# Designing a minibinder for a Streptomyces achromogenes restriction endonuclease

Target sequence: MRVPLKEIDALHHREFEFTVRDLMRRDGFEAERFGGAHDDVCDVRGVDADGRIWVVQCKHKQDGWEGKAIGVEVPQRLNGTAQTVHGARFAVIITNGGFTLSAVERSETYGVHLIDRGRLELWAAEGRALWTVLEGVKPARREIPEEYAGAGPVAG

Starting binder: SKYEKLEKKIKKLEKKFKKNKSVHPTFKSTLAYLRKKYDEAKAKGKSIDKIRKQVNKLIKQVKKFAKNKKKKGEAEGVNFDDISEGDDQ

Backbone model:
């Protein structure tokens, strides 16, 4: 499963959340989208093959790279709920746009991981596993499920 | 040319990121993405104006991030002051 950034830019924000869930499932996560306006910043929750809990906030920008950069309030809110409400080992913010300097600085303080447009291209369009596009994350087991590997048979 | 000027900026920034342990990974990923888009645009003879603007933005962010780290005593001493952050090139 590979999703070009042009296709991602054209998605509705709910479709983006489902796309993130499916990309995590491609990487071997047990991942589910949390719907509803009051779920307080967790759009997708996943458990990787090693049992580590990931919470993901999705921030879709209709204008992609040209959209308003994600501000400091987003990592502030995610940090306040990820561990205490969801028991998360990793908290991640994913956007098809960019982050403000303040958002980057605050995320570093909190240990919140950021996936901007550049890393999203590696993960979504080029098919790299989620932990390979983040710093300091130990790899999980990674067999791409057959339903996400494409049409052809996989050579042994 | 515009291509040569921007490529020199990108190369200089890439070299500094290699040397600087305190560069946030988000800045590294942004630069790698911009390098890729620059190479594609150059190969096709396409406009690089949007890419140049984003590189200048990145330089501004990196300089400010490094300055803020210095105030906290966390910076390693790699200096970005010799890279222009404006449309001077």
């Amino acid at each position: 499963m590979r999703v070009p950034l042009k296709e991602i830019d054209a998605l509705h924000h709910r479709e983006f959340e489902f796309t993130v869930r499916d990309l995590m499932r491609r990487d071997g996560f047990e991942a589910e989208r949390f719907g509803g306006a009051h779920d307080d910043v967790c759009d997708v929750r996943g458990v990787d093959a090693d049992g580590r809990i990931w919470v993901v906030q999705c921030k879709h920008k209709q204008d992609g790279w040209e959209g308003k950069a994600i501000g400091v309030e987003v990592p502030q809110r995610l940090n306040g709920t990820a561990q205490t409400v969801h028991g998360a080992r990793f908290a991640v913010i994913i956007t098809n746009g960019g982050f403000t300097l303040s958002a980057v600085e605050r995320s570093e303080t909190y240990g919140v991981h950021l996936i901007d447009r550049g890393r999203l291209e590696l993960w979504a369009a080029e098919g790299r596993a989620l932990w390979t596009v983040l710093e300091g994350v130990k790899p999980a087991r990674r067999e791409i499920p057959e339903e996400y590997a494409g049409a052809g048979p996989v050579a042994g | 040319s515009k291509y040569e000027k921007l490529e020199k900026k990108i190369k200089k920034l890439e070299k500094k990121f290699k040397k600087n342990k305190s560069v946030h990974p988000t800045f590294k990923s942004t630069l790698a993405y911009l390098r890729k888009k620059y190479d594609e645009a150059k190969a096709k003879g396409k406009s690089i104006d949007k890419i140049r603007k984003q590189v200048n933005k990145l330089i501004k962010q990196v300089k400010k991030f490094a300055k803020n780290k210095k105030k906290k005593g966390e910076a390693e001493g790699v200096n970005f002051d010799d890279i222009s952050e404006g449309d001077d090139q």

All structures and binding outcomes here come from computation, not from experiment.

## Trial 1: P to S at position 25

Problem: What does serine do here, early in the binder's second helix?

Solution: It makes a far poorer predicted binder. S25 keeps proline's backbone hydrogen bond to target R119 and its contact with E135, and adds a side-chain bond to R119. The contacts do not explain the drop; proline's rigidity may matter.

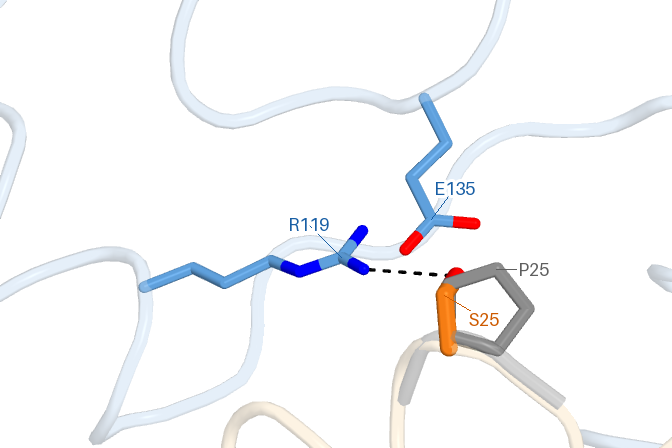
P to S at position 25 beside R119 and E135, with the old side chain gray, the new one orange and target residues blue. Each close-up shows one of several predicted models, with close polar atoms joined by dashes; the discussion ignores those that don't recur across predictions.

## Trial 2: K to F at position 64

Problem: How does an aromatic ring fare here in helix 3?

Solution: It ranks far lower. K64 lies against target L101, but with F64 the binder cannot be placed reliably. A rigid ring may fit poorly where a flexible chain rests.

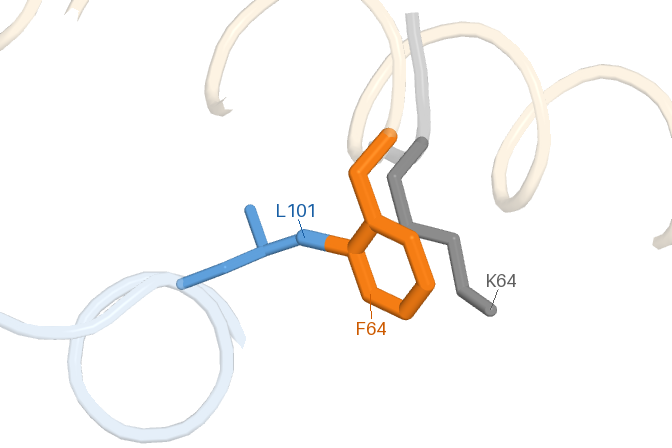
K to F at position 64, with target L101.

## Trial 3: H to F at position 24, L to I at 34, K to Q at 64

Problem: What follows from these replacements in a loop and two helices?

Solution: The result is far inferior by the score. F24 adds target E105 to histidine's partners, V104 and E108. I34 meets W65 more fully, and Q64 retains L101. However, binder P25 loses its bond to R119, and binder F65 leaves E105. No single replacement can be blamed.

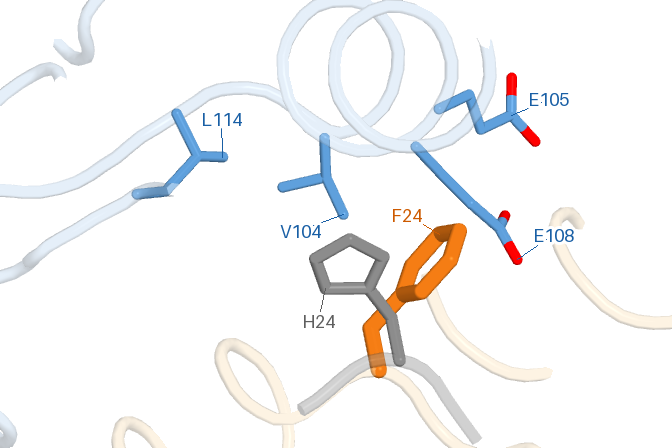
H to F at position 24, with target V104, E105, E108 and L114.

## Trial 4: Y to D at position 33

Problem: What happens with a small acid here in helix 2?

Solution: It is predicted to be very harmful. Y33 touches target L5, W65, R117, G118 and E121 and hydrogen-bonds to R117. With D33, no dependable placement emerges, suggesting that this parent sequence relies on that broad contact.

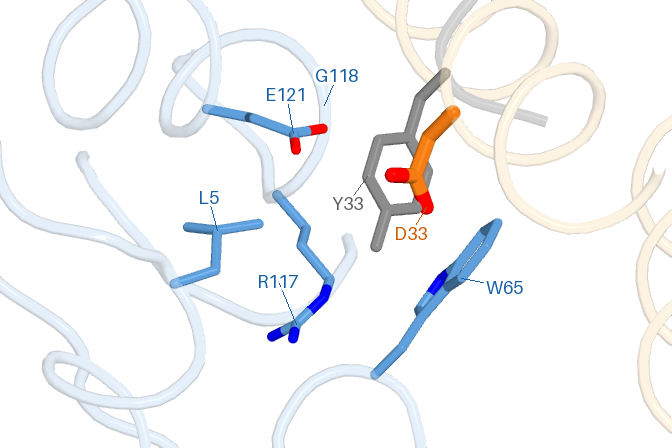
Y to D at position 33, with target L5, W65, R117, G118 and E121.

## Trial 5: L to M at position 34, K to L at 36, K to H at 37

Problem: How do these helix 2 replacements fare together?

Solution: They rank far lower. M34 settles against target W65 and binder K50 reaches E66, but H37 loses lysine's faint contact with E121. Uncharged L36 gives up salt bridges to E121 and E126, a plausible but unisolated cause.

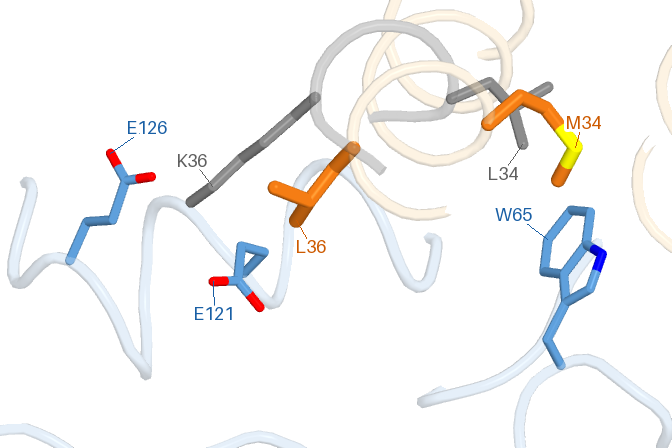
K to L at position 36 and L to M at 34, with target W65, E121 and E126.

## Trial 6: T to Y at position 30

Problem: What does a larger side chain do here in helix 2?

Solution: This is a poorer predicted binder. Y30 keeps threonine's contact with target W65 but not its hydrogen bond to D116. Binder T26 gains a bond to D116, while S29 loses one and P25 loses its bond to R119. The ring probably shifts the helix.

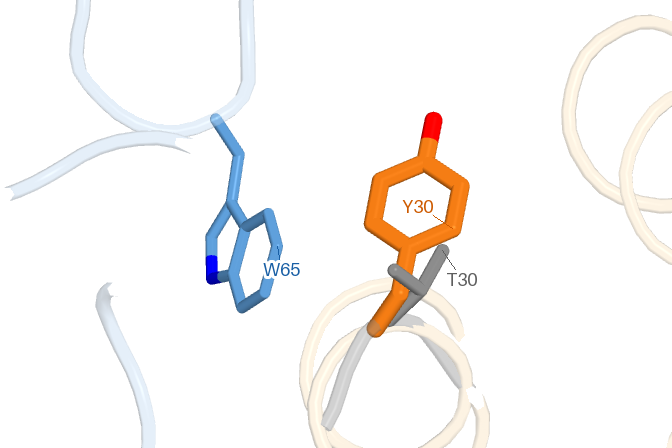
T to Y at position 30, with target W65 and the old binder laid onto the new pose.

## Trial 7: N to K at position 68

Problem: What is the effect of a positive charge here in helix 3?

Solution: It is predicted to be harmful. A salt bridge to target E105 takes the place of asparagine's hydrogen bond. The shorter, neutral side chain may simply fit better.

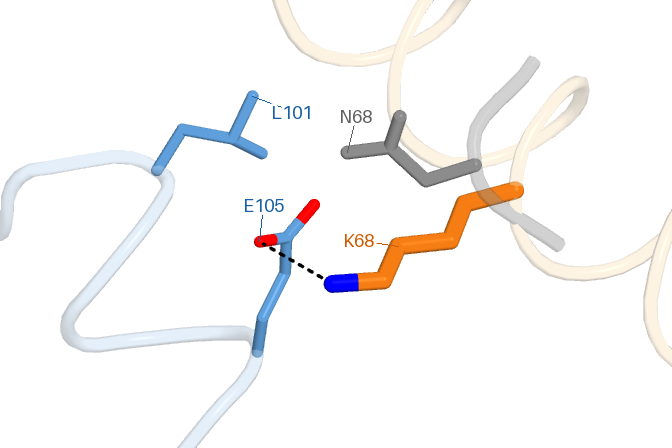
N to K at position 68, with target L101 and E105.

## Trial 8: H to G at position 24, L to V at 34, Q to T at 54

Problem: How does the binder respond to these smaller side chains?

Solution: It ranks far lower, and its placement becomes uncertain. In the parent sequence, H24 touches target V104 and E108, L34 grazes W65, and Q54 hydrogen-bonds to W65. Trimming them together may remove too much support.

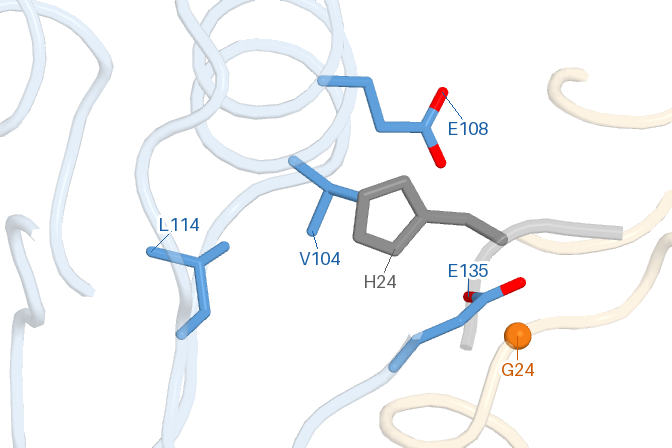
H to G at position 24, with target V104, E108, L114 and E135.

## Trial 9: P to S at position 25, T to Y at 30, K to Q at 69

Problem: What do these replacements do in combination?

Solution: The design is inferior by the score. S25 bonds to target R119 but leaves E135, Y30 again lacks the D116 bond, and Q69 forfeits lysine's salt bridge to E108. The drop is smaller than for S25 alone, so the effects do not simply add.

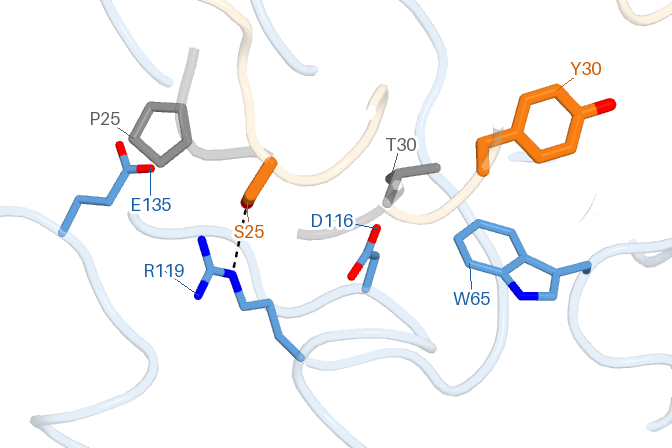
P to S at position 25 and T to Y at 30, with target W65, D116, R119 and E135.

## Trial 10: K to I at position 37, Q to M at 61, F to Y at 65

Problem: What comes of these replacements across helices 2 and 3?

Solution: They give a better predicted binder, which becomes the parent sequence. Position 37 moves from brushing target E121 to brushing W65. M61 trades a hydrogen bond to the F99 backbone for nonpolar contact with L101. Y65 keeps L101 and E105, and its hydroxyl can account for a new bond to E108. Credit belongs to the set.

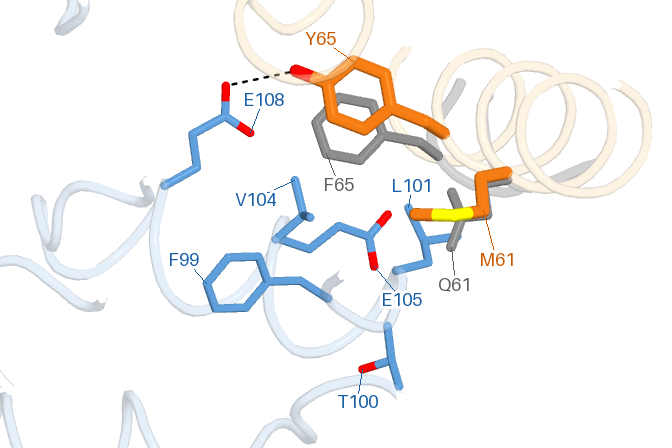
F to Y at position 65 and Q to M at 61, with target F99, T100, L101, V104, E105 and E108.

## Trial 11: Q to E at position 54, M to Q at 61, Y to F at 65

Problem: What if a new acid accompanies two reversions in helix 3?

Solution: The combination is predicted to be harmless, and the parent sequence stays. E54 touches target W65 without glutamine's hydrogen bond, Q61 only skims F99 and L101, and F65 exchanges E108 for V104. Neither M61 nor Y65 appears indispensable.

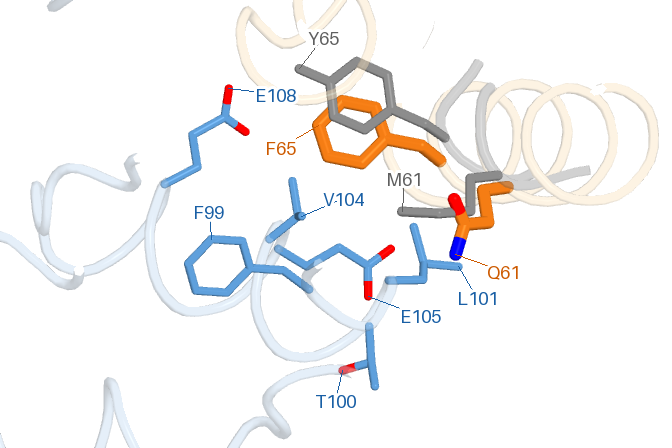
Y to F at position 65 and M to Q at 61, with target F99, T100, L101, V104, E105 and E108.

## Trial 12: K to Q at position 64

Problem: What does removing this charge from helix 3 do?

Solution: The design ranks about level and is not kept. Q64 rests on target L101 as lysine does, so a flexible chain seems to matter more than charge.

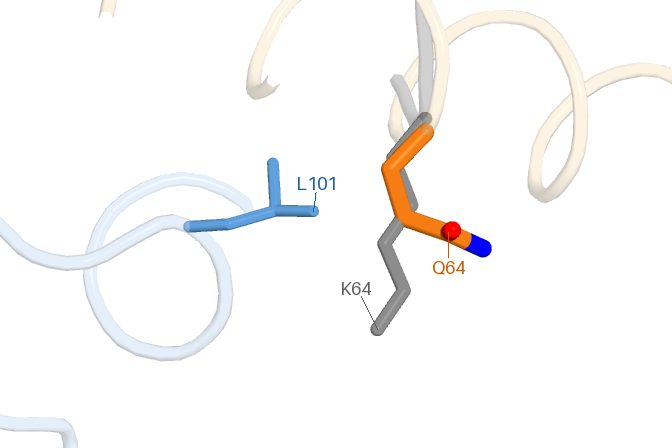
K to Q at position 64, with target L101.

## Trial 13: Y to L at position 33, M to V at 61, K to N at 69

Problem: How do these shorter side chains fare?

Solution: They rank lower. L33 keeps tyrosine's neighbours but cannot hydrogen-bond to target R117. V61 scarcely reaches L101, and N69 loses the salt bridge to E108. Any of these losses could contribute.

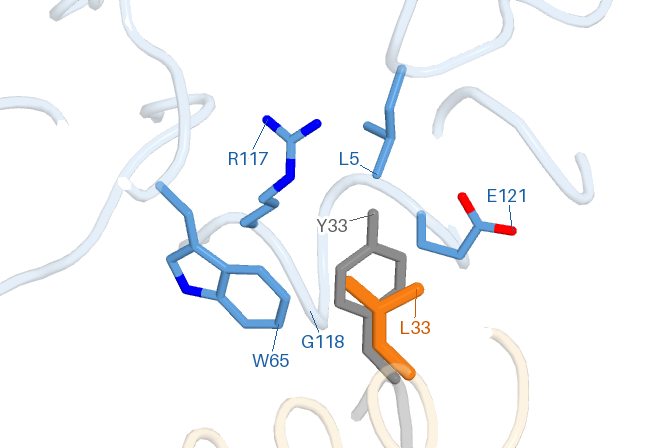
Y to L at position 33, with target L5, W65, R117, G118 and E121.

## Trial 14: Y to D at position 33

Problem: What does this replacement do in the current parent sequence?

Solution: It is predicted to be helpful and is carried forward. D33 gives up the ring's broad contact for a salt bridge to target R117, while binder T26 switches its hydrogen bond from D116 to R119. Only I37, M61 and Y65 distinguish this design from that of trial 4, so together they presumably supply the support aspartate needs.

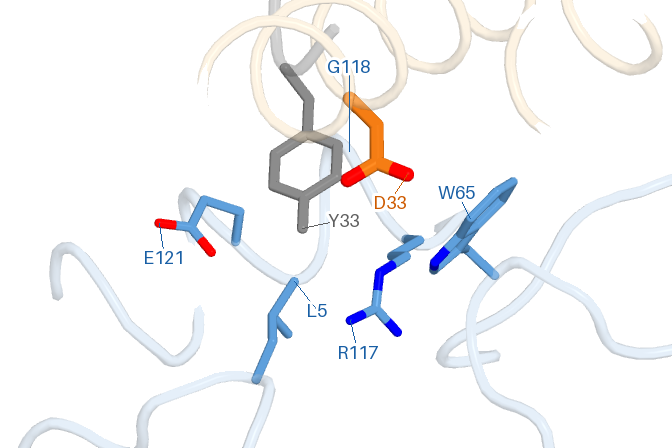
Y to D at position 33, with target L5, W65, R117, G118 and E121.

## Trial 15: P to S at position 25

Problem: How does serine fare with D33 present?

Solution: It is far inferior by the score and is discarded. P25 touches target E135, whereas S25 leaves the binder's position unresolved. This again suggests that proline helps shape the helix's beginning.

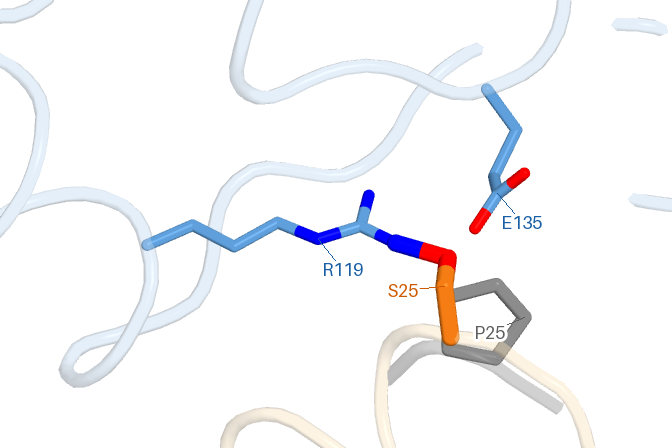
P to S at position 25, with target R119 and E135.

## What this target wants from a binder

The best design comes from trial 14 and carries D33, I37, M61 and Y65. It is a far better predicted binder than the start, with a confidently modelled interface.

Final binder: SKYEKLEKKIKKLEKKFKKNKSVHPTFKSTLADLRKIYDEAKAKGKSIDKIRKQVNKLIKMVKKYAKNKKKKGEAEGVNFDDISEGDDQ

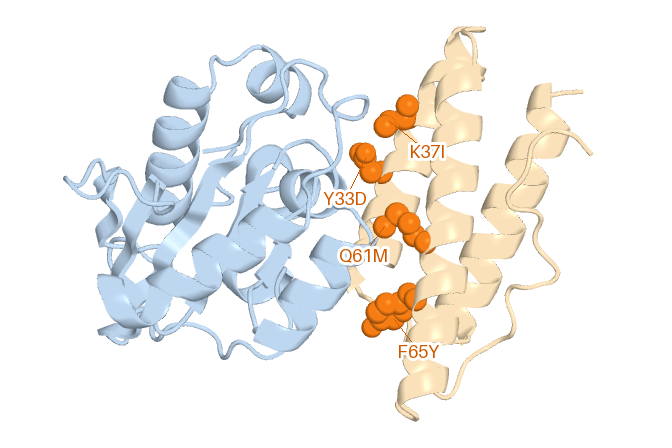
The final complex, with the target pale blue, the binder pale orange and side chains that differ from the start as orange spheres.

Along binder helix 2, the predictions favor proline at 25, small hydroxyl side chains at 26, 29 and 30 for target D116 and R119, and lysine at 36 for E121 and E126. Aspartate at 33 suits target R117, but is favored only alongside I37, M61 and Y65.

Elsewhere they favor covering the target's nonpolar side chains: W65 with binder I37, I51 and Q54, V104 with H24 and F27, and L101 with M61, Y65 and a flexible lysine or glutamine at 64. Binder N68 and K69 supply polar partners for target E105 and E108.

The predictions disfavor serine at 25, tyrosine at 30, phenylalanine at 64 and lysine at 68. Removing the charge at 36 or 69 also looks risky, though it is tried only in combinations.